A binder to this site on the Smr domain-containing protein from Chloroflexota faces a problem of mixed chemistry. The surface is mostly helical, with valines, leucines and an isoleucine lying among glutamates, arginines, a lysine and histidines. Covering the nonpolar groups also takes water away from their polar neighbours, which then need new partners.

Target sequence: MPYQNPQKSNLFKKMSVPNEIHLRRDKVVPAIERLKTYIEDAKNAGMKEIRVIHGRAGSGDMRRAVHELLTVHTEVENFYSAPPAEGGPGATIAVLTISPHS

Starting nanobody (VHH) sequence: QLQLVESGGGLVQAGGSLRLSCTASGSAFSMGWFRQGPGKEREFVASILLGIGYTYYADSVKGRFTISRDNAKNTLYLQMNSLKSEDTAVYYCAATRLGRGSRFFDHWGKGTRVTVSS

Predicted complex (target, then binder):
């Protein structure tokens, strides 16, 4: 019952930006725009990592586009395919930077 | 292995334009332009997501620089307009052949120098 705890405000801040984003239903370009904005929001909320649900079906265009963006995004330190329990090849974990210059 | 050769750098007046080229000797997963100004750390400039043609720019160059690619020539271009003194830098073409696990670019050209005079 942490509702009366000062740490509750930090929990609510974290909960206002979800720790995963779902892109499977999007067209690729709009999905990349949403992901770009989501990463900025997650970074501003102090999150250290996010999960990107892109799927693996079809031509793989979404997965490739996600990985290309994560490669160049200045707020992303590193990324890797999710473990099988967390989505496997259909999801990517991105680790966000701590440095304000990277 | 993968070789990247930049060209097109030079001296240009503020407000002027310059076009950089980068020819790759093979395929890459991701390619982009970076720059390093005097006394500064290397910074990202622009990339084109090769799979879908989506362009992505650093805020400092949006609206002034345009990245494009000629697939037949395996060449990446950076059109730089409305140049400012702060754009003075060595510009590097960079690539990775791996599609996972790293924002690390492990293939770099030697760079081409751009100097913007006021």
């Amino acid at each position: 019952m942490p509702y009366q705890n000062p740490q509750k405000s930090n929990l609510f801040k974290k909960m206002s930006v979800p720790n995963e984003i779902h892109l499977r239903r999007d067209k690729v370009v709009p999905a990349i725009e949403r992901l770009k904005t989501y990463i900025e929001d997650a970074k501003n909320a102090g999150m250290k990592e996010i999960r990107v649900i892109h799927g693996r079906a079809g031509s793989g265009d979404m997965r490739r586009a996600v990985h290309e963006l994560l490669t160049v995004h200045t707020e992303v330190e590193n990324f890797y395919s999710a473990p099988p329990a967390e989505g496997g090849p259909g999801a990517t974990i991105a680790v966000l930077t701590i440095s304000p210059h990277s | 292995q993968l070789q990247l050769v930049e060209s097109g750098g030079g001296l240009v007046q503020a407000g002027g334009s310059l076009r950089l080229s980068c020819t790759a000797s093979g395929s890459a997963f991701s390619m982009g332009w970076f720059r390093q100004g005097p006394g500064k750390e290397r910074e990202f400039v622009a990339s084109i997501l090769l799979g879908i043609g989506y362009t992505y720019y650093a805020d400092s160059v949006k609206g002034r620089f345009t990245i494009s690619r000629d697939n037949a020539k395996n060449t990446l271009y950076l059109q730089m307009n409305s140049l400012k003194s702060e754009d003075t830098a060595v510009y590097y073409c960079a690539a990775t052949r791996l599609g996972r696990g790293s924002r690390f670019f492990d293939h770099w050209g030697k760079g081409t120098r751009v100097t913007v005079s006021s």

Numbering is sequential along each chain and follows no antibody scheme. All structures and outcomes here come from a structural model, so they are plausible predictions that no experiment has checked.

At the start, the binder's CDR1 loop lies against target R64, H67 and E68. CDR2 reaches from target E68 to the helix carrying I32 and E33, and CDR3 lies near target T71, E77 and F79. Each trial modifies the parent, the best design so far, and is compared with it.

## Trial 1: Positions 30, 52, 54 and 103

What happens when the binder changes S to V at position 30, I to V at 52, Y to L at 54 and R to S at 103?

Result: Predicted affinity falls sharply, and the model finds no reliable placement. In the parent, I52 rests on target V28 and A65, Y54 hydrogen-bonds to target E33, and R103 bonds to the backbone of target V76. Shorter side chains may forfeit these contacts, though no single substitution can be blamed.

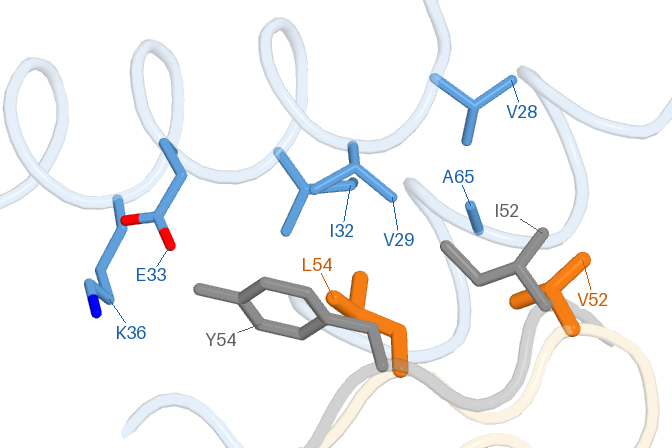
Y to L at 54 and I to V at 52 (old side chains gray, new orange), overlaid on the parent's pose near target V28, V29, I32, E33 and A65 (blue). These views use one predicted model apiece and draw its polar contacts as dashes; a bond that most other predictions lack is treated as absent in the text.

## Trial 2: Positions 50, 99, 102 and 105

What follows from L to F at position 50, G to E at 99, S to L at 102 and F to Y at 105?

Result: Predicted affinity rises greatly, and this variant becomes the parent. Where G99 and S102 only grazed the target, E99 hydrogen-bonds to target H67 and lies against F79, while L102 covers target T71, V72 and T74 and pairs its backbone with that of T71. Binder position 50 keeps its backbone bond to target E68, and position 105 keeps target T71 but loses V72. The new contacts suggest that 99 and 102 supply the gain, but neither is tested alone.

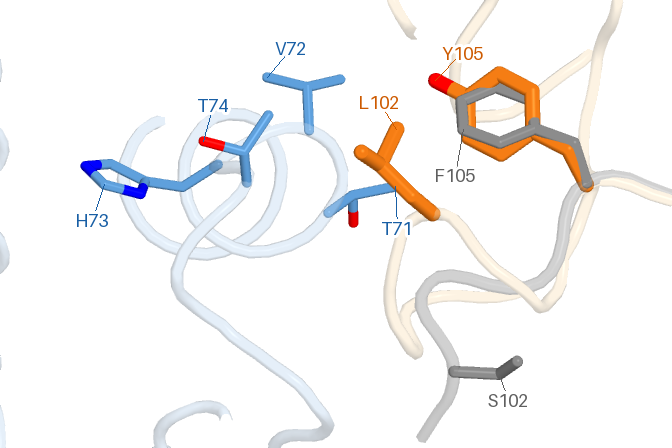
S to L at 102 and F to Y at 105 beside target T71 through T74, with the old binder overlaid on the new pose.

## Trial 3: Positions 30, 50, 54 and 105

How does the binder fare with S to T at position 30, F to A at 50, Y to P at 54 and Y to L at 105?

Result: Predicted affinity falls steeply, with no dependable pose. The parent's Y54 covers target V29, I32 and E33 and hydrogen-bonds to K36. Proline lacks that reach and constrains the backbone, a possible cause, although binder positions 50 and 105 lose aromatic rings too.

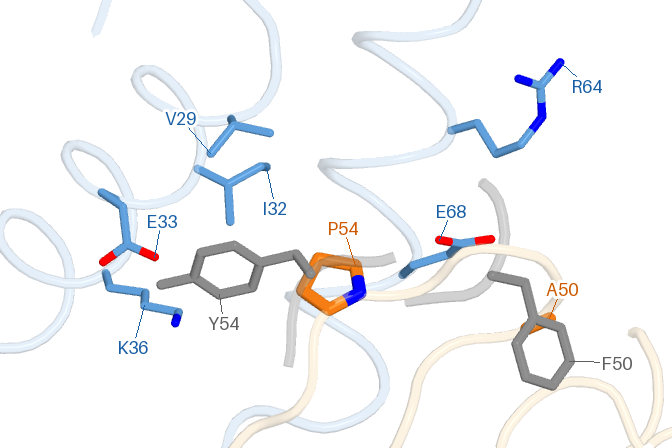
Y to P at 54 and F to A at 50, with target V29, I32, E33, K36 and E68.

## Trial 4: Positions 28, 50, 99 and 102

What comes of A to S at position 28, F to L at 50, E to G at 99 and L to S at 102?

Result: There is a large fall in predicted affinity, and the placement is uncertain. Three substitutions from trial 2 are reversed, removing the side chains that meet target H67, F79 and T74. That probably matters more than replacing binder A28, which has no consistent target contact.

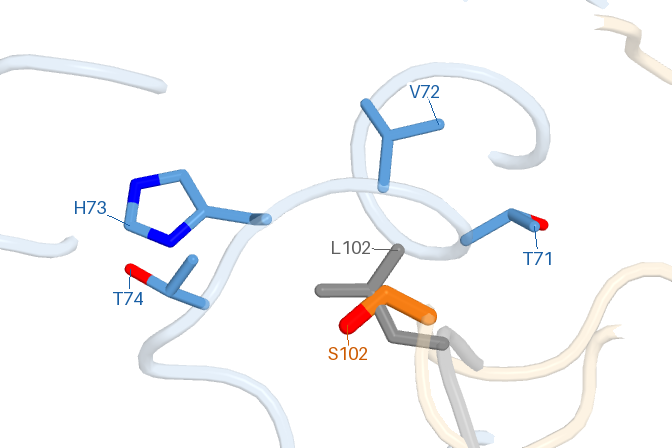
L to S at 102 beside target T71, V72, H73 and T74.

## Trial 5: Position 51

What does G to D at position 51 do?

Result: Predicted affinity falls sharply, leaving no trustworthy pose. The backbone of binder G51 hydrogen-bonds to target E68. Aspartate would put a second negative charge beside that glutamate, so repulsion is a likely explanation.

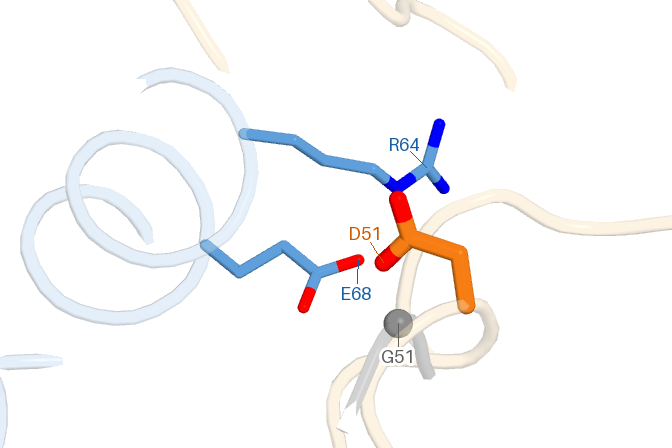
G to D at 51, overlaid on the parent's pose near target R64 and E68.

## Trial 6: Position 29

How does F to H at position 29 affect the design?

Result: Predicted affinity falls far below the parent's, and no convincing complex emerges. Binder F29 lies against target R64, H67 and E68, polar residues that still offer carbon surfaces for packing. The smaller, more polar histidine ring may cover these less well.

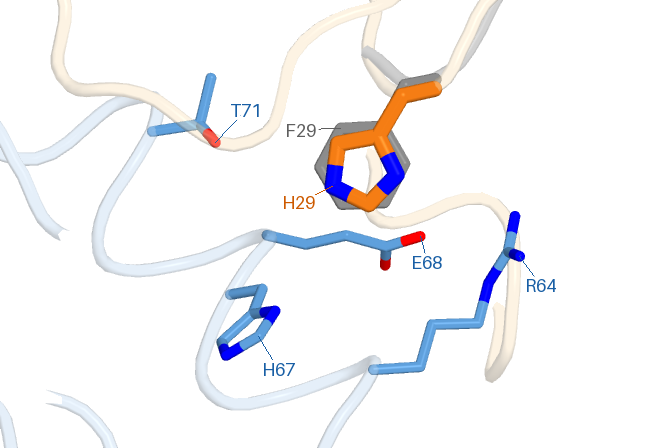
F to H at 29, with target R64, H67, E68 and T71.

## Trial 7: Positions 49, 99, 101 and 105

What is the effect of L to Y at position 49, E to S at 99, G to F at 101 and Y to E at 105?

Result: Predicted affinity falls heavily, and the model cannot settle on a pose. The parent's L49 fits against target E68 and L69, and G101 skims target L70, T71 and F79, so rings might crowd either spot. The binder also gives up the glutamate that bonds to target H67 and the tyrosine on T71.

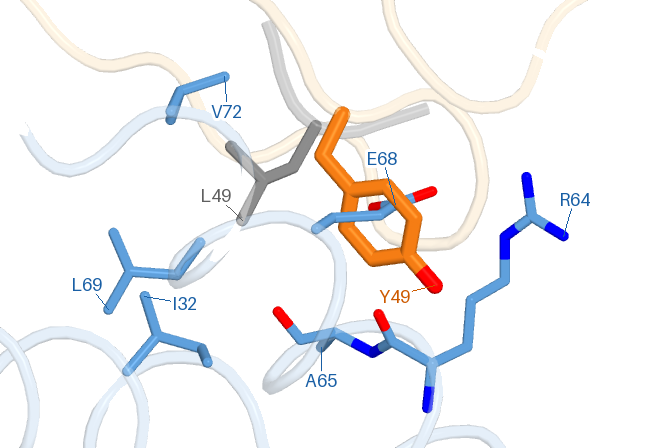
L to Y at 49, overlaid on the parent's pose near target A65, E68, L69 and V72.

## Trial 8: Position 51

What does G to S at position 51 do?

Result: Predicted affinity rises, and S51 is carried forward in the new parent. The backbone hydrogen bond to target E68 remains, and the serine side chain adds another to the same residue. A small neutral donor seems to suit this carboxylate, whereas aspartate offers it a like charge.

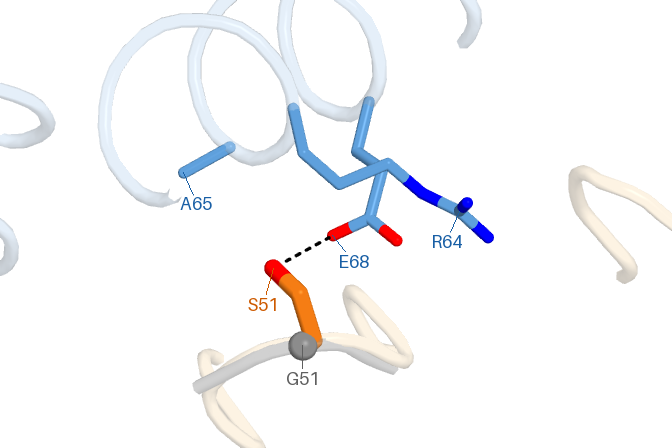
G to S at 51, with target R64, A65 and E68.

## Trial 9: Positions 29, 30, 50 and 56

What happens with F to H at position 29, S to F at 30, F to H at 50 and Y to H at 56?

Result: The set brings a steep fall in predicted affinity and no reliable pose. Binder H29 is already damaging alone in trial 6. Enlarging S30 beside target T71 and V72, or shrinking Y56 against target K36, V72 and H73, may add to the cost.

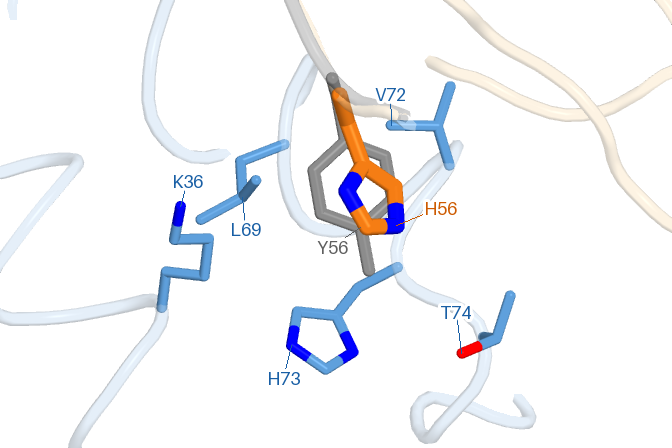
Y to H at 56, overlaid on the parent's pose near target K36, V72 and H73.

## Trial 10: Position 56

How does the design respond to Y to Q at position 56?

Result: Predicted affinity falls sharply. Tyrosine's packing against target K36, V72 and H73 gives way to a hydrogen bond with K36, and binder F44 loses target T74. Binder Y54 gains target V29, and binder K62 no longer sits near the like charge of target K36, but these changes do not compensate. The broad ring appears to be worth more here than a polar link.

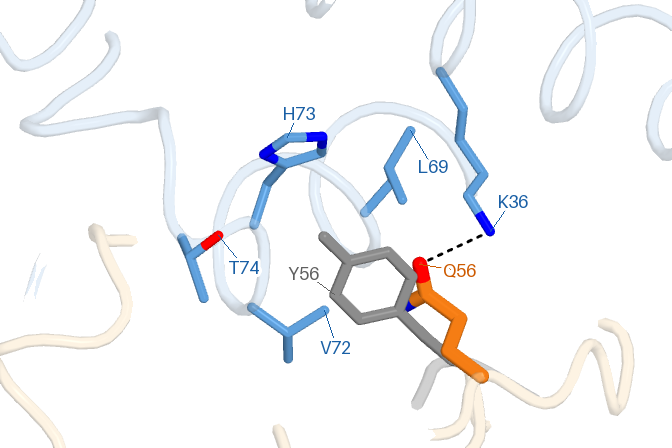
Y to Q at 56, with target K36, L69, V72, H73 and T74.

## Trial 11: Positions 29, 50, 99 and 103

What follows from F to W at position 29, F to K at 50, E to S at 99 and R to Q at 103?

Result: Predicted affinity falls a long way, and the binder has no clear placement. Glutamine cannot keep R103's salt bridge to target E77, serine may not reach target H67, and tryptophan may fit poorly against target R64, H67 and E68. These possible costs cannot be separated.

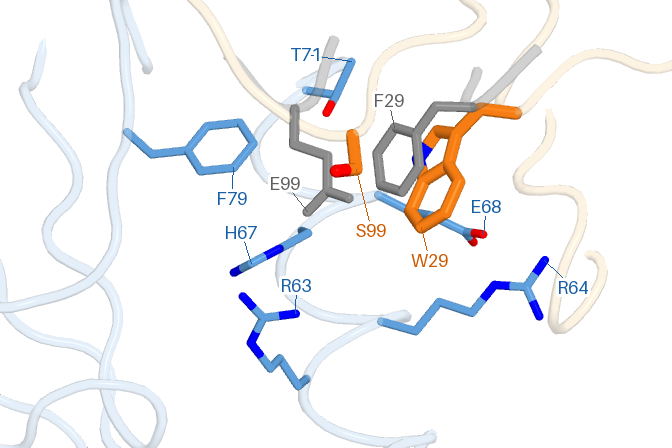
F to W at 29 and E to S at 99, with target R64, H67, E68 and F79.

## Trial 12: Position 104

What comes of F to G at position 104?

Result: Predicted affinity falls. Binder F104 only brushes target E77 and N78, whereas G104 makes a backbone-to-backbone hydrogen bond with target T71, and binder E99 gains packing against target H67. The contacts do not explain the loss; glycine may leave CDR3 too flexible.

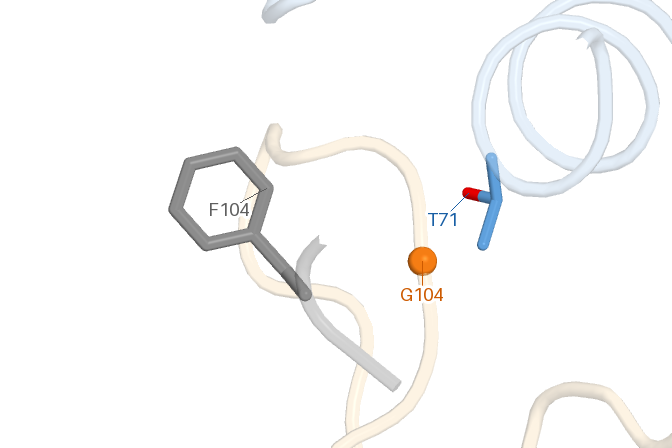
F to G at 104 near target T71, with the old binder overlaid on the new pose.

## Trial 13: Position 101

What is the effect of G to T at position 101?

Result: A large fall in predicted affinity follows. Glycine lightly touches target L70, T71, E77 and F79, while threonine settles against target Y80. Binder E99 trades packing on target F79 for H67, and binder L102 loses its backbone bond to target T71 and its contact with V72. The branched side chain probably displaces its neighbours in the loop.

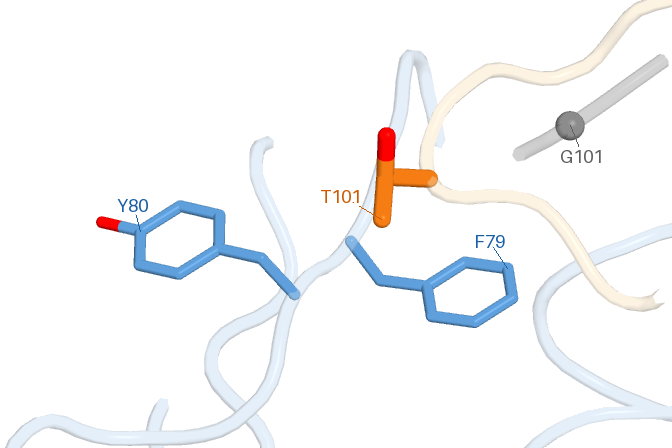
G to T at 101 near target F79 and Y80, with the old binder overlaid on the new pose.

## Trial 14: Position 29

How does the binder fare with F to I at position 29?

Result: Predicted affinity falls steeply, without a credible pose. Isoleucine is nonpolar, but its branched shape probably cannot reproduce the fit of a flat ring against target R64, H67 and E68.

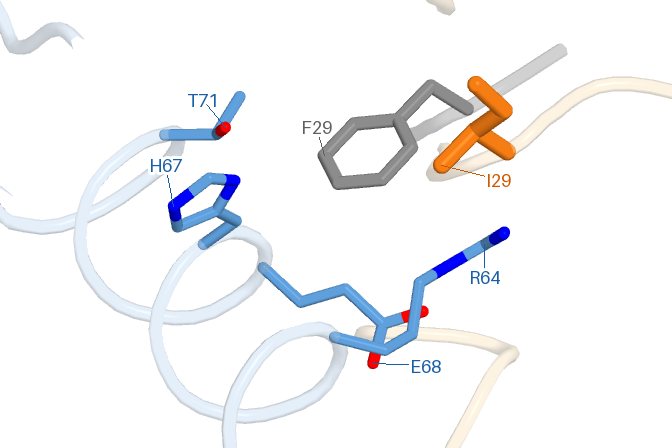
F to I at 29, overlaid on the parent's pose near target R64, H67, E68 and T71.

## Trial 15: Position 30

What does S to T at position 30 do?

Result: Predicted affinity falls. Serine hardly meets target T71 and V72, whereas threonine presses against both and against E68. Meanwhile binder I52 loses target A65. The extra methyl group may nudge CDR2 out of place, so more local contact need not mean a better overall fit.

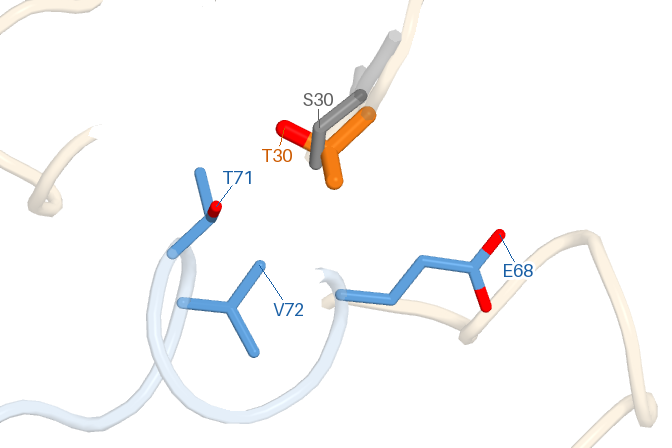
S to T at 30, with target E68, T71 and V72.

## Trial 16: Positions 50, 54, 100 and 105

What happens with F to R at position 50, Y to G at 54, R to S at 100 and Y to F at 105?

Result: Predicted affinity falls greatly, and the pose is unresolved. Glycine removes the binder side chain that lies on target I32 and E33 and hydrogen-bonds to E33 and K36. Changes to binder F50, backbone-bonded to target E68, or to binder R100 and Y105, both near target T71, may also contribute.

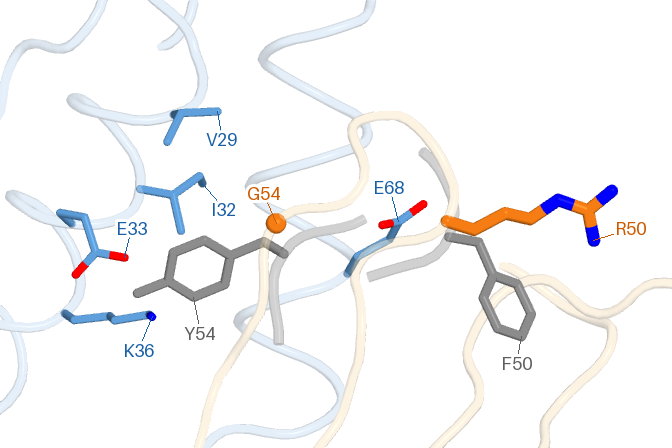
Y to G at 54 and F to R at 50, with target V29, I32, E33, K36 and E68.

## Trial 17: Position 54

What does Y to G at position 54 do alone?

Result: Predicted affinity falls, though less than in trial 16, suggesting that the other substitutions there carry a cost. Binder G54 has no lasting contact to replace tyrosine's with target I32, E33 and K36. Binder I52 also loses target A65, and binder Y56 loses target K36. That lysine gains a bond to the backbone of binder T55 and is no longer close to binder K62, which may soften the loss.

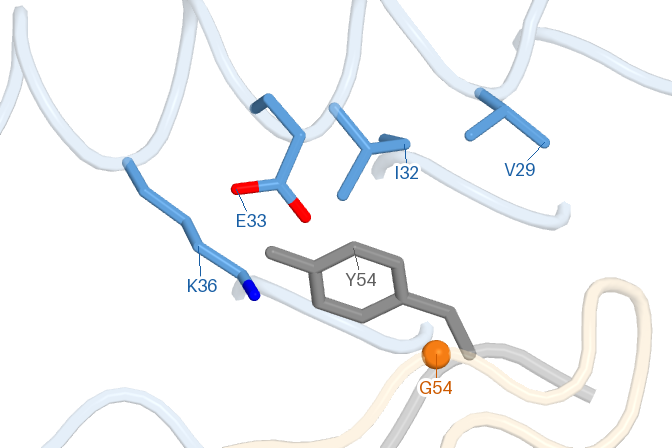
Y to G at 54, with target V29, I32, E33 and K36.

## Trial 18: Position 29

How does F to L at position 29 affect the design?

Result: Predicted affinity falls sharply. Leucine keeps none of phenylalanine's steady contacts with target R64, H67 and E68, and the binder shifts. Its I52 loses target A65, and its E99 loses target H67 and F79. Together with the histidine and isoleucine variants, this suggests that the phenyl ring helps position the whole interface.

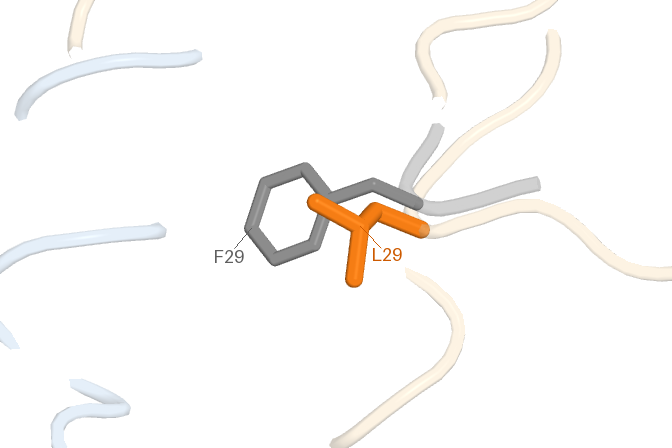
F to L at 29, with the old binder overlaid on the new pose and no target residue near enough to draw.

## What this target wants from a binder

The best design comes from trial 8, with predicted affinity far above that of the start. It carries L to F at position 50, G to S at 51, G to E at 99, S to L at 102 and F to Y at 105.

Final sequence: QLQLVESGGGLVQAGGSLRLSCTASGSAFSMGWFRQGPGKEREFVASILFSIGYTYYADSVKGRFTISRDNAKNTLYLQMNSLKSEDTAVYYCAATRLERGLRFYDHWGKGTRVTVSS

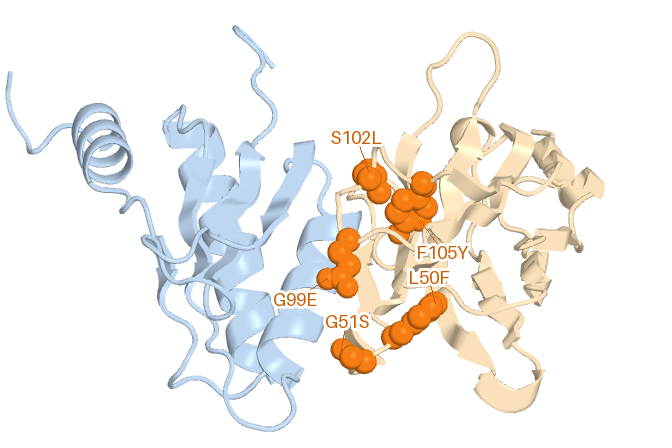
The final complex, with the target pale blue, the binder pale orange and side chains that differ from the start as orange spheres.

The predictions favor aromatic anchors on the target's helices: phenylalanine at binder position 29 against target R64, H67 and E68, tyrosine at 56 against target K36, V72 and H73, and tyrosine at 54 to pack and hydrogen-bond around target E33. They also favor a small neutral donor at binder position 51 for target E68. Single substitutions support each of these choices.

In CDR3, the favored combination has glutamate at 99 for target H67, leucine at 102 over target V72 and T74, and arginine at 103 opposite target E77. In CDR2, binder L49 and I52 cover nonpolar helix surface. These assignments are less certain, as are those of binder F50 and Y105, because those positions change only in groups.

The predictions disfavor a negative charge at binder position 51, histidine or aliphatic replacements at 29, glutamine at 56, threonine in place of the small residues at 30 and 101, and glycine in place of the rings at 54 and 104. Several of these make a new contact while predicted affinity falls, so each added contact has to be weighed against what the rest of the binder gives up.